# Designing a minibinder against a GNAT family acetyltransferase

The starting design is a 72-residue minibinder that lays its β-sheet against a GNAT family N-acetyltransferase from Alphaproteobacteria. All structures and outcomes here come from computer prediction, and real binding may differ.

Target: MPLEMLPPGMVAALVTYLEMTERPSPPSRPAMSPLKLARWSKAEPERYRALFRRVGEPWLWFSRLVMDDDALTAIIHHPDVHVHAVTNRSGAELGLLELDFREHGECELAYFGLVPEMTGRGHGKWLMQRALSLAWTDNIRRVHVHTCTLDHPAALDFYRAHGFAPYARAVESFADPRVAGILPETAAPGLPLIGQVRASSR

Starting design: MTREELIARVKERAEEIAESLGRPLENDADEDELFGFYSPVYYLPPGEPGEEPVHLALFVNFDTEEIEVERL

Predicted starting complex, target first:
Amino acid sequence: MPLEMLPPGMVAALVTYLEMTERPSPPSRPAMSPLKLARWSKAEPERYRALFRRVGEPWLWFSRLVMDDDALTAIIHHPDVHVHAVTNRSGAELGLLELDFREHGECELAYFGLVPEMTGRGHGKWLMQRALSLAWTDNIRRVHVHTCTLDHPAALDFYRAHGFAPYARAVESFADPRVAGILPETAAPGLPLIGQVRASSR
Amino acid sequence: MTREELIARVKERAEEIAESLGRPLENDADEDELFGFYSPVYYLPPGEPGEEPVHLALFVNFDTEEIEVERL
């Protein structure tokens, strides 16, 4: 099979879709953390963007950053889209949990992540337990998530360990947001930047 | 044991631990209840300059009324 070359400035990723169709059994012991969830029902767009960048830049997250304020607030202020910041005691914003209930009977973990300095210390398990408790309201029959090869390398195994089963796969390709200046060239340090940086800043 | 009595017992246990560590205990816990467990997290500020704060998770098994402690 021959390889297919991507045009300069493009990236591609393999996406795995996962789902849970039954509420998981409660753990014998809840995971504990000094972190808290703060519900953001009416967050200012730039506050949301700042958190989205802090959590998502290592993984090349950009989709919320290309929206203008009207498009963004139509989502993050929607009553069926539940945005939570993960905060510490001093109010520092250290993670993002976004649950999307807009499809009847379903909840998507649209964004789930912690800033890099908070990973590897059990906080992910704590966050997942809270996410699943919040997602499984009485009328929900399915909770789903997708992750790709640009995300944290442990993400797929993490979702499977918490009861998500893979059910579909896709390839996505897109213009590298670092080339377009949407993200800094230092974003996603594990993915070499190939192609020319846009010259708009010169 | 009533819920109020159990909450008071959990706080008493946190105060005992803070005293044994020589630390103040902040009065308000960040309360959490998940999967039928009452599981507050207490903050113990540094007792001396340069010390790290302590986060103390307590939770109770309502069936046995046992209080478990985890230093975070």

The binder's Phe35, Phe37, Ser39, His55, Ala57, Phe59 and Leu72 line a proline-rich target loop running from Pro26 to Pro34. Its Leu34 and Asp32 meet Arg130 on a target helix, and other acidic side chains pair with the target's Arg29, Lys36 and Arg89. Each round makes swaps in the parent, the best design so far.

## Round 1

What is the effect on binding of Pro24 to Ser, Phe35 to Val, Phe37 to Arg and His55 to Glu?

Prediction: Strongly negative. In the parent, both phenylalanines and His55 rest on target prolines, while binder Pro24 makes no lasting contact. The variant cannot be placed reliably. Less nonpolar cover for the loop may be responsible, but no swap is isolated.

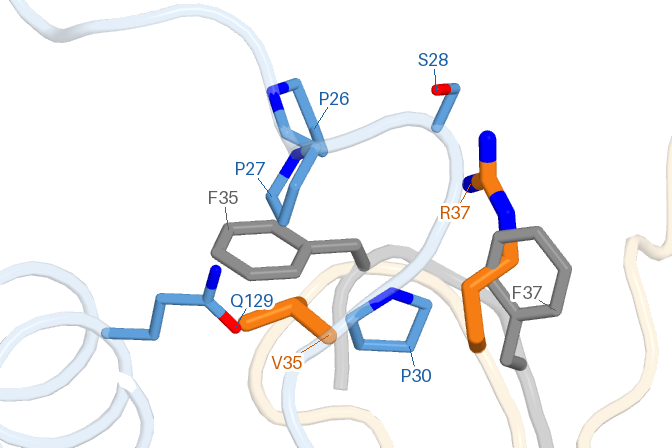
Phe35 to Val and Phe37 to Arg near target Pro26, Pro27 and Pro30, with old side chains gray, new ones orange and target residues blue. Throughout, dashed lines are the polar contacts of just the one model drawn; only those that persist from model to model count as bonds in the text.

## Round 2

Ala57 to Tyr: keep or toss?

Prediction: Toss; binding worsens. Ala57, on the third strand, touches target Met32. With tyrosine, no dependable binding arrangement emerges, suggesting too little room for a ring.

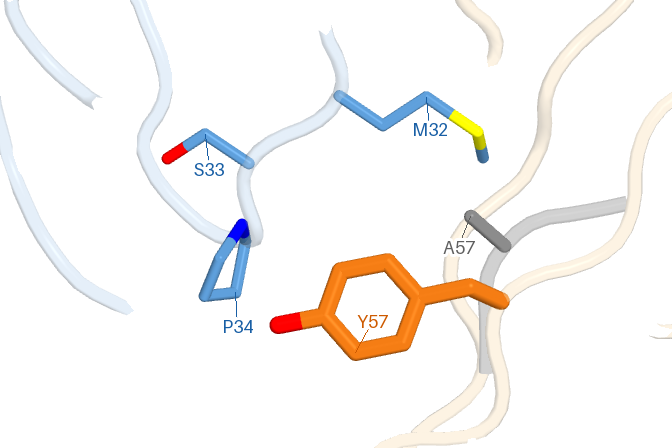
Ala57 to Tyr beside target Met32, Ser33 and Pro34.

## Round 3

In short, what is the expected effect of Ala57 to Ile?

Prediction: It should greatly diminish binding. Alanine's fit against target Met32 gives way to an uncertain complex. Isoleucine is also nonpolar, so size is the likely problem.

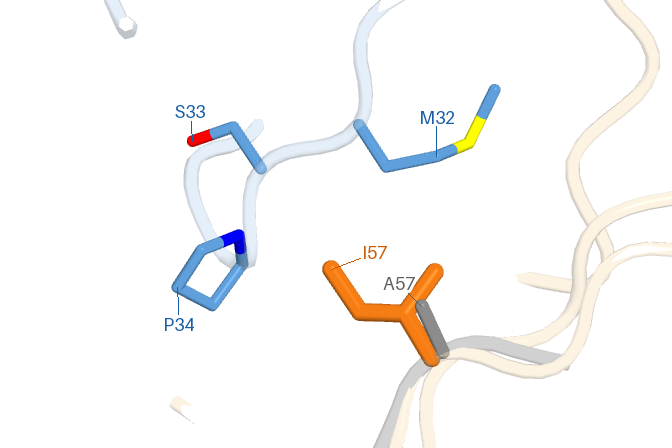
Ala57 to Ile beside target Met32, Ser33 and Pro34.

## Round 4

Does the Asp63 to Ala variant outperform the parent?

Prediction: Yes, and it becomes the parent. This binder loop position has no persistent target contact before or after, so contacts do not explain the gain.

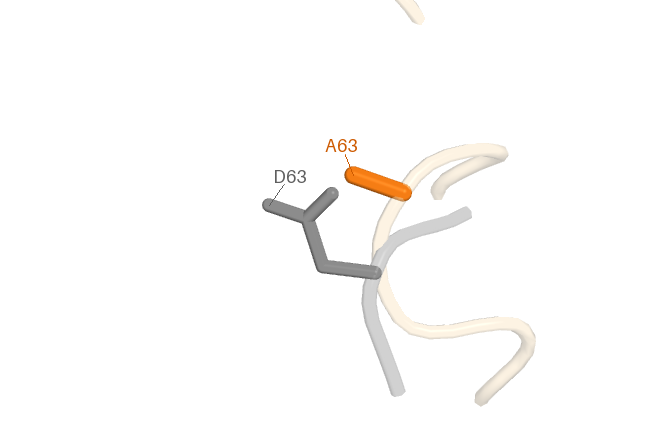
Asp63 to Ala, with no target residue near enough to draw.

## Round 5

How does Phe37 to Met affect binding?

Prediction: Negatively. On the second strand, Phe37 lies against target Ser28, Arg29 and Pro30. Methionine loses Ser28. A flat ring probably covers this stretch better than a flexible chain.

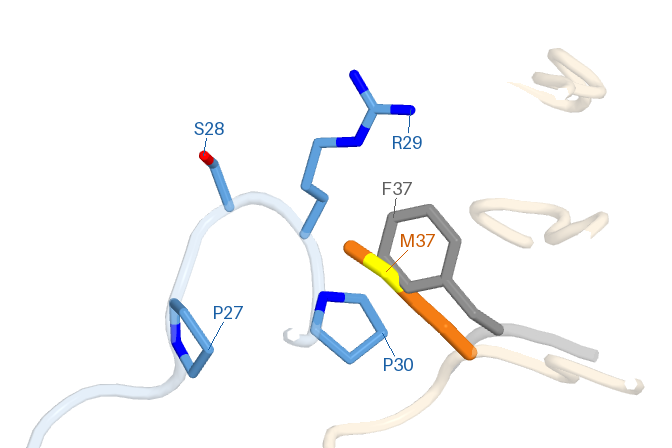
Phe37 to Met beside target Ser28, Arg29 and Pro30.

## Round 6

Asp32 to Gln, Leu34 to Ala, Phe37 to Leu and Leu72 to Tyr: keep or toss?

Prediction: Toss; binding weakens. Gln32 trades a salt bridge with target Arg130 for hydrogen bonds to Arg130, Trp126 and the target's Leu35 backbone. Ala34 still touches Arg130. Leu37 leaves Ser28 and Arg29 but reaches Pro27, and Tyr72 exchanges packing against Met32 and Ser33 for a hydrogen bond to the Met32 backbone. The added polar contacts apparently fail to repay the losses.

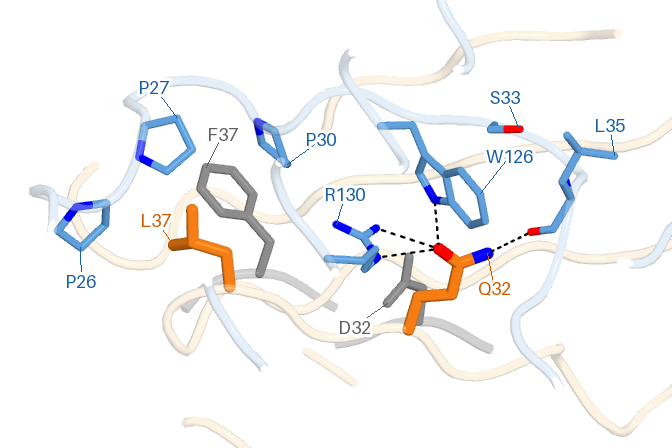
Asp32 to Gln and Phe37 to Leu near target Pro27, Pro30, Trp126 and Arg130.

## Round 7

What should Leu34 to Lys, Tyr43 to Trp and Glu68 to Tyr do to binding?

Prediction: Essentially nothing, so the parent stays. Lys34 and Trp43 preserve packing against target Arg130 and Arg89, respectively. Tyr68 gives up the salt bridge to Arg29, while binder Asp30 gains one to Arg130. These changes may offset each other.

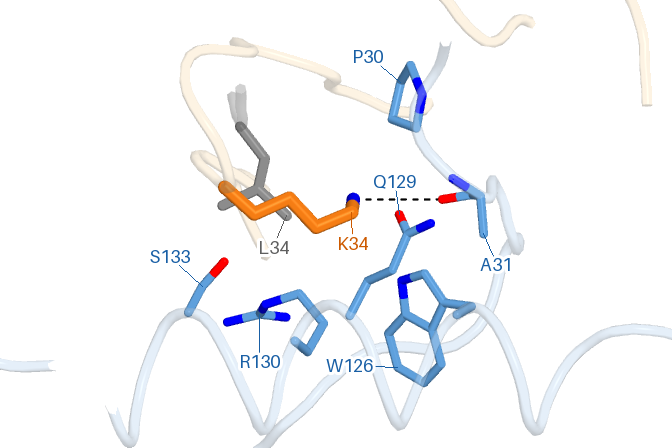
Leu34 to Lys near target Gln129, Arg130 and Ser133.

## Round 8

Does a variant with Leu34 to Phe, Phe35 to Val, Tyr43 to Met and Glu68 to Asp beat the parent?

Prediction: No, it falls far short. The original residues engage the target's Arg130, proline-rich loop, Arg89 and Arg29, respectively, whereas the variant's placement is unresolved. Val35 recurs from round 1, which makes it a suspect without proving it responsible.

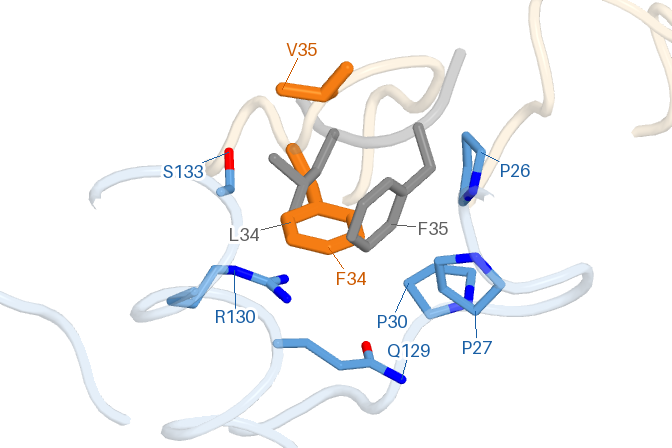
Leu34 to Phe and Phe35 to Val near target Pro26, Pro27, Gln129 and Arg130.

## Round 9

What is the effect of His55 to Phe?

Prediction: Positive, and the swap carries forward. Phenylalanine keeps this third-strand position against target Pro34 and also reaches Arg89. Binder Asp28 gains contacts with Lys36 and Arg89, though Asp30 stops packing against Lys36. The nonpolar ring plausibly suits proline and arginine's hydrocarbon stem in this arrangement.

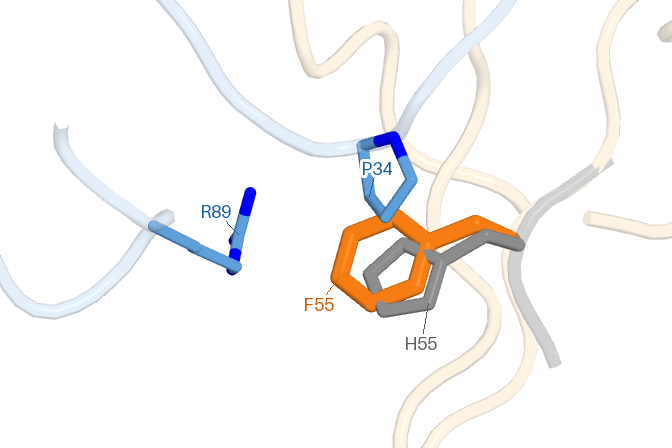
His55 to Phe beside target Pro34 and Arg89.

## Round 10

Asp28 to Leu, Phe37 to Val, Ala57 to Ile and Leu72 to Met: keep or toss?

Prediction: Toss; binding worsens sharply. Asp28 loses the charge that pairs with target Lys36 and Arg89, and the other swaps alter residues lining the proline-rich loop. No trustworthy complex results. Ile57 could account for this, given round 3, though the others may contribute.

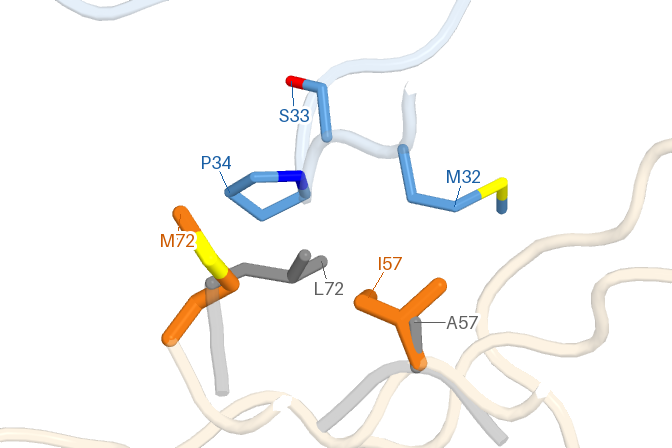
Leu72 to Met and Ala57 to Ile near target Met32, Ser33 and Pro34, with the variant overlaid on the parent's pose.

## Round 11

What effect is expected from Ser20 to Glu, Phe35 to Ile and Glu66 to Lys?

Prediction: Enhanced binding, giving a new parent. Binder positions 20 and 66 have no lasting target contacts either way. Phe35 lies on target Pro26, Pro27, Pro30 and Gln129; Ile35 instead meets Ser133 through packing and a backbone hydrogen bond. Binder Leu34 picks up Pro30 and Gln129. This reseating may explain the gain, though credit belongs to the set.

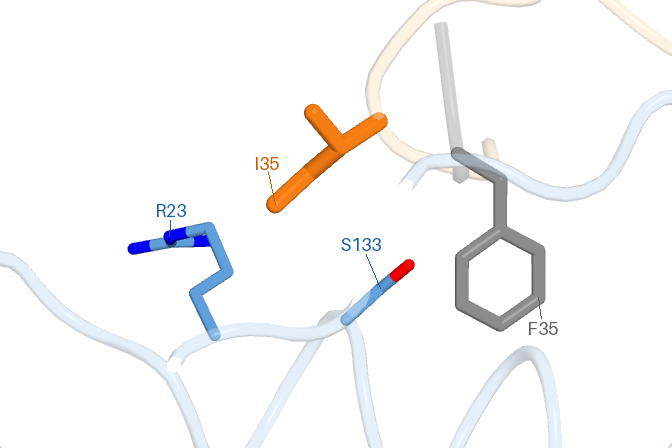
Phe35 to Ile near target Arg23 and Ser133, with the old binder overlaid on the new pose.

## Round 12

Does Tyr43 to Gln improve on the parent?

Prediction: No, it underperforms. Tyrosine, on the second strand, lies against target Arg89, which glutamine only grazes. Binder Val41 gains a backbone hydrogen bond to Arg89, but Glu26 loses its salt bridge there. A broad ring may hold the arginine in position.

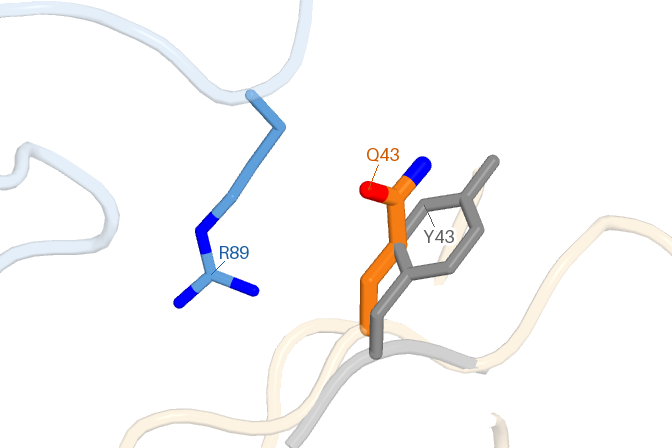
Tyr43 to Gln beside target Arg89.

## Round 13

What is the effect of Phe59 to Glu?

Prediction: Strongly negative. Phe59, on the third strand, covers target Pro30 and Met32. Glutamate keeps Met32, loses Pro30 and forms a salt bridge with Arg29, while binder Glu68 loses its own. The new charge may merely displace an existing partner while sitting poorly beside nonpolar residues.

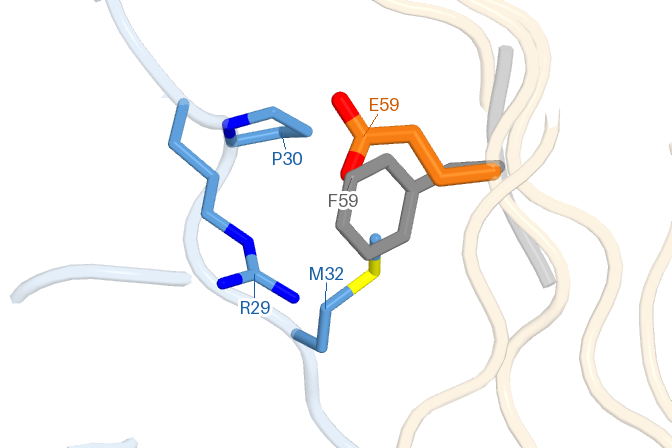
Phe59 to Glu beside target Arg29, Pro30 and Met32.

## Round 14

Leu34 to Ile, Pro40 to Ala, Phe55 to Asn and Phe59 to Ser: keep or toss?

Prediction: Keep; binding improves, and this becomes the parent. Ile34 adds target Pro27 to leucine's contacts with Pro30, Gln129 and Arg130. Binder Ile35 gains Arg23, and Glu33's backbone hydrogen-bonds to Ser133. Ala40, like the proline, only brushes Met32. Asn55 and Ser59 largely surrender the rings' packing, so neither ring is essential here. Closer fit between the target's loop and helix may compensate, though no swap is isolated.

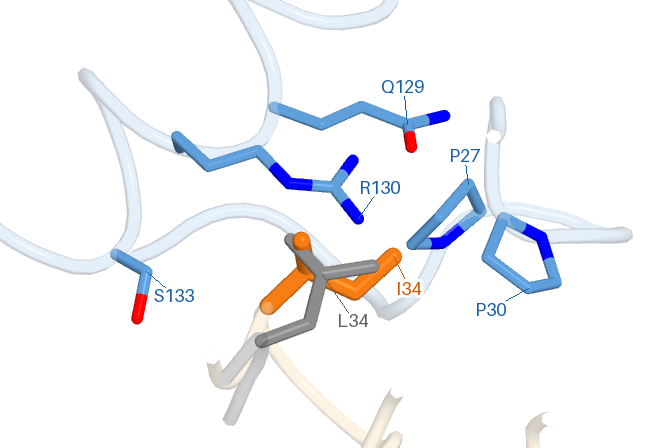
Leu34 to Ile among target Pro27, Pro30, Gln129, Arg130 and Ser133.

## Round 15

What should Glu26 to Gln, Ile35 to Leu and Ala40 to Glu do to binding?

Prediction: Diminish it greatly. Neutral Gln26 loses the salt bridge to target Arg89, though binder Asp28 forms one. Ile35 nestles among target Arg23, Pro24, Pro26, Leu132 and Ser133, whereas leucine retains only Pro26. Position 40 stays marginal. Lost packing plausibly contributes to the drop.

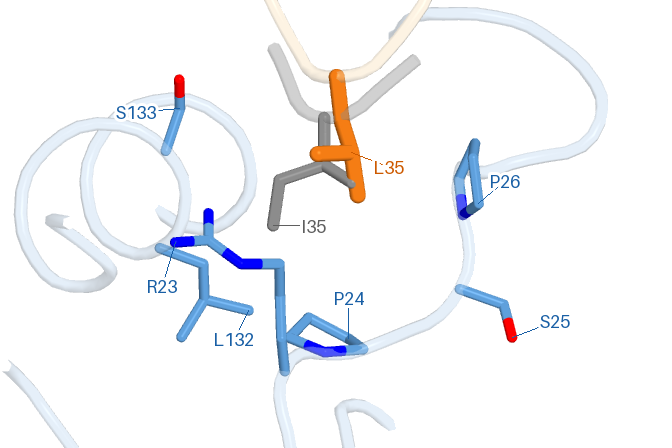
Ile35 to Leu near target Arg23, Pro24, Pro26, Leu132 and Ser133.

## Round 16

Does a variant with Ile35 to Leu, Ala40 to Phe and Ser59 to Asp outperform the parent?

Prediction: No, it does far worse. Leu35 touches only target Pro26 and Pro27, again leaving the helix, and binder Ile34 loses Pro27 and Pro30. Phe40 merely skims Met32. Asp59 moves from serine's slight touch to packing against Pro30 and pairs with Arg29. Both leucine's shape and the acid echo earlier losses, but their shares cannot be separated.

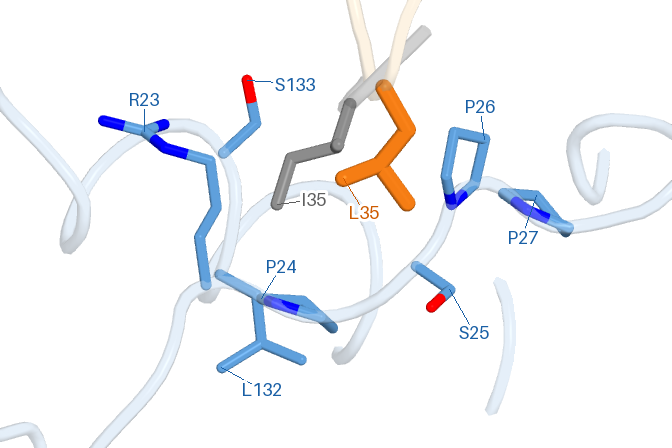
Ile35 to Leu near target Pro26, Pro27, Leu132 and Ser133.

## What this target wants

The best design comes from round 14 and is predicted to bind far better than the start. It carries Glu20, Ile34, Ile35, Ala40, Asn55, Ser59, Ala63 and Lys66.

Final design: MTREELIARVKERAEEIAEELGRPLENDADEDEIIGFYSAVYYLPPGEPGEEPVNLALSVNFATEKIEVERL

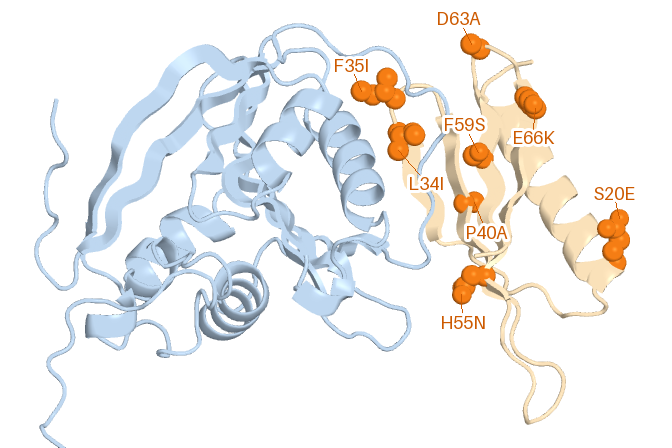
The final complex, with the target pale blue, the binder pale orange and side chains that differ from the start as orange spheres.

The predictions favor nonpolar side chains spanning the target's proline-rich loop and neighboring helix. Isoleucines at binder positions 34 and 35 fill this role, although both arrive alongside other swaps. Position 37 favors phenylalanine against the prolines, position 43 an aromatic ring against Arg89, and position 57 a small alanine against Met32, which Ser39 and Leu72 also touch. Around this core, binder Glu26, Asp30, Asp32 and Glu70 supply negative charge for target Arg89, Lys36, Arg130 and Arg29, respectively. Positions 55 and 59 can be small, polar and uncharged in the final setting.

The predictions argue against bulk at binder position 57, acids at 59 and losing the rings at 37 or 43. Valine and leucine at 35 are also suspect, though tested only in combination. An extra salt bridge or hydrogen bond appears to be a poor trade when it disturbs the packing.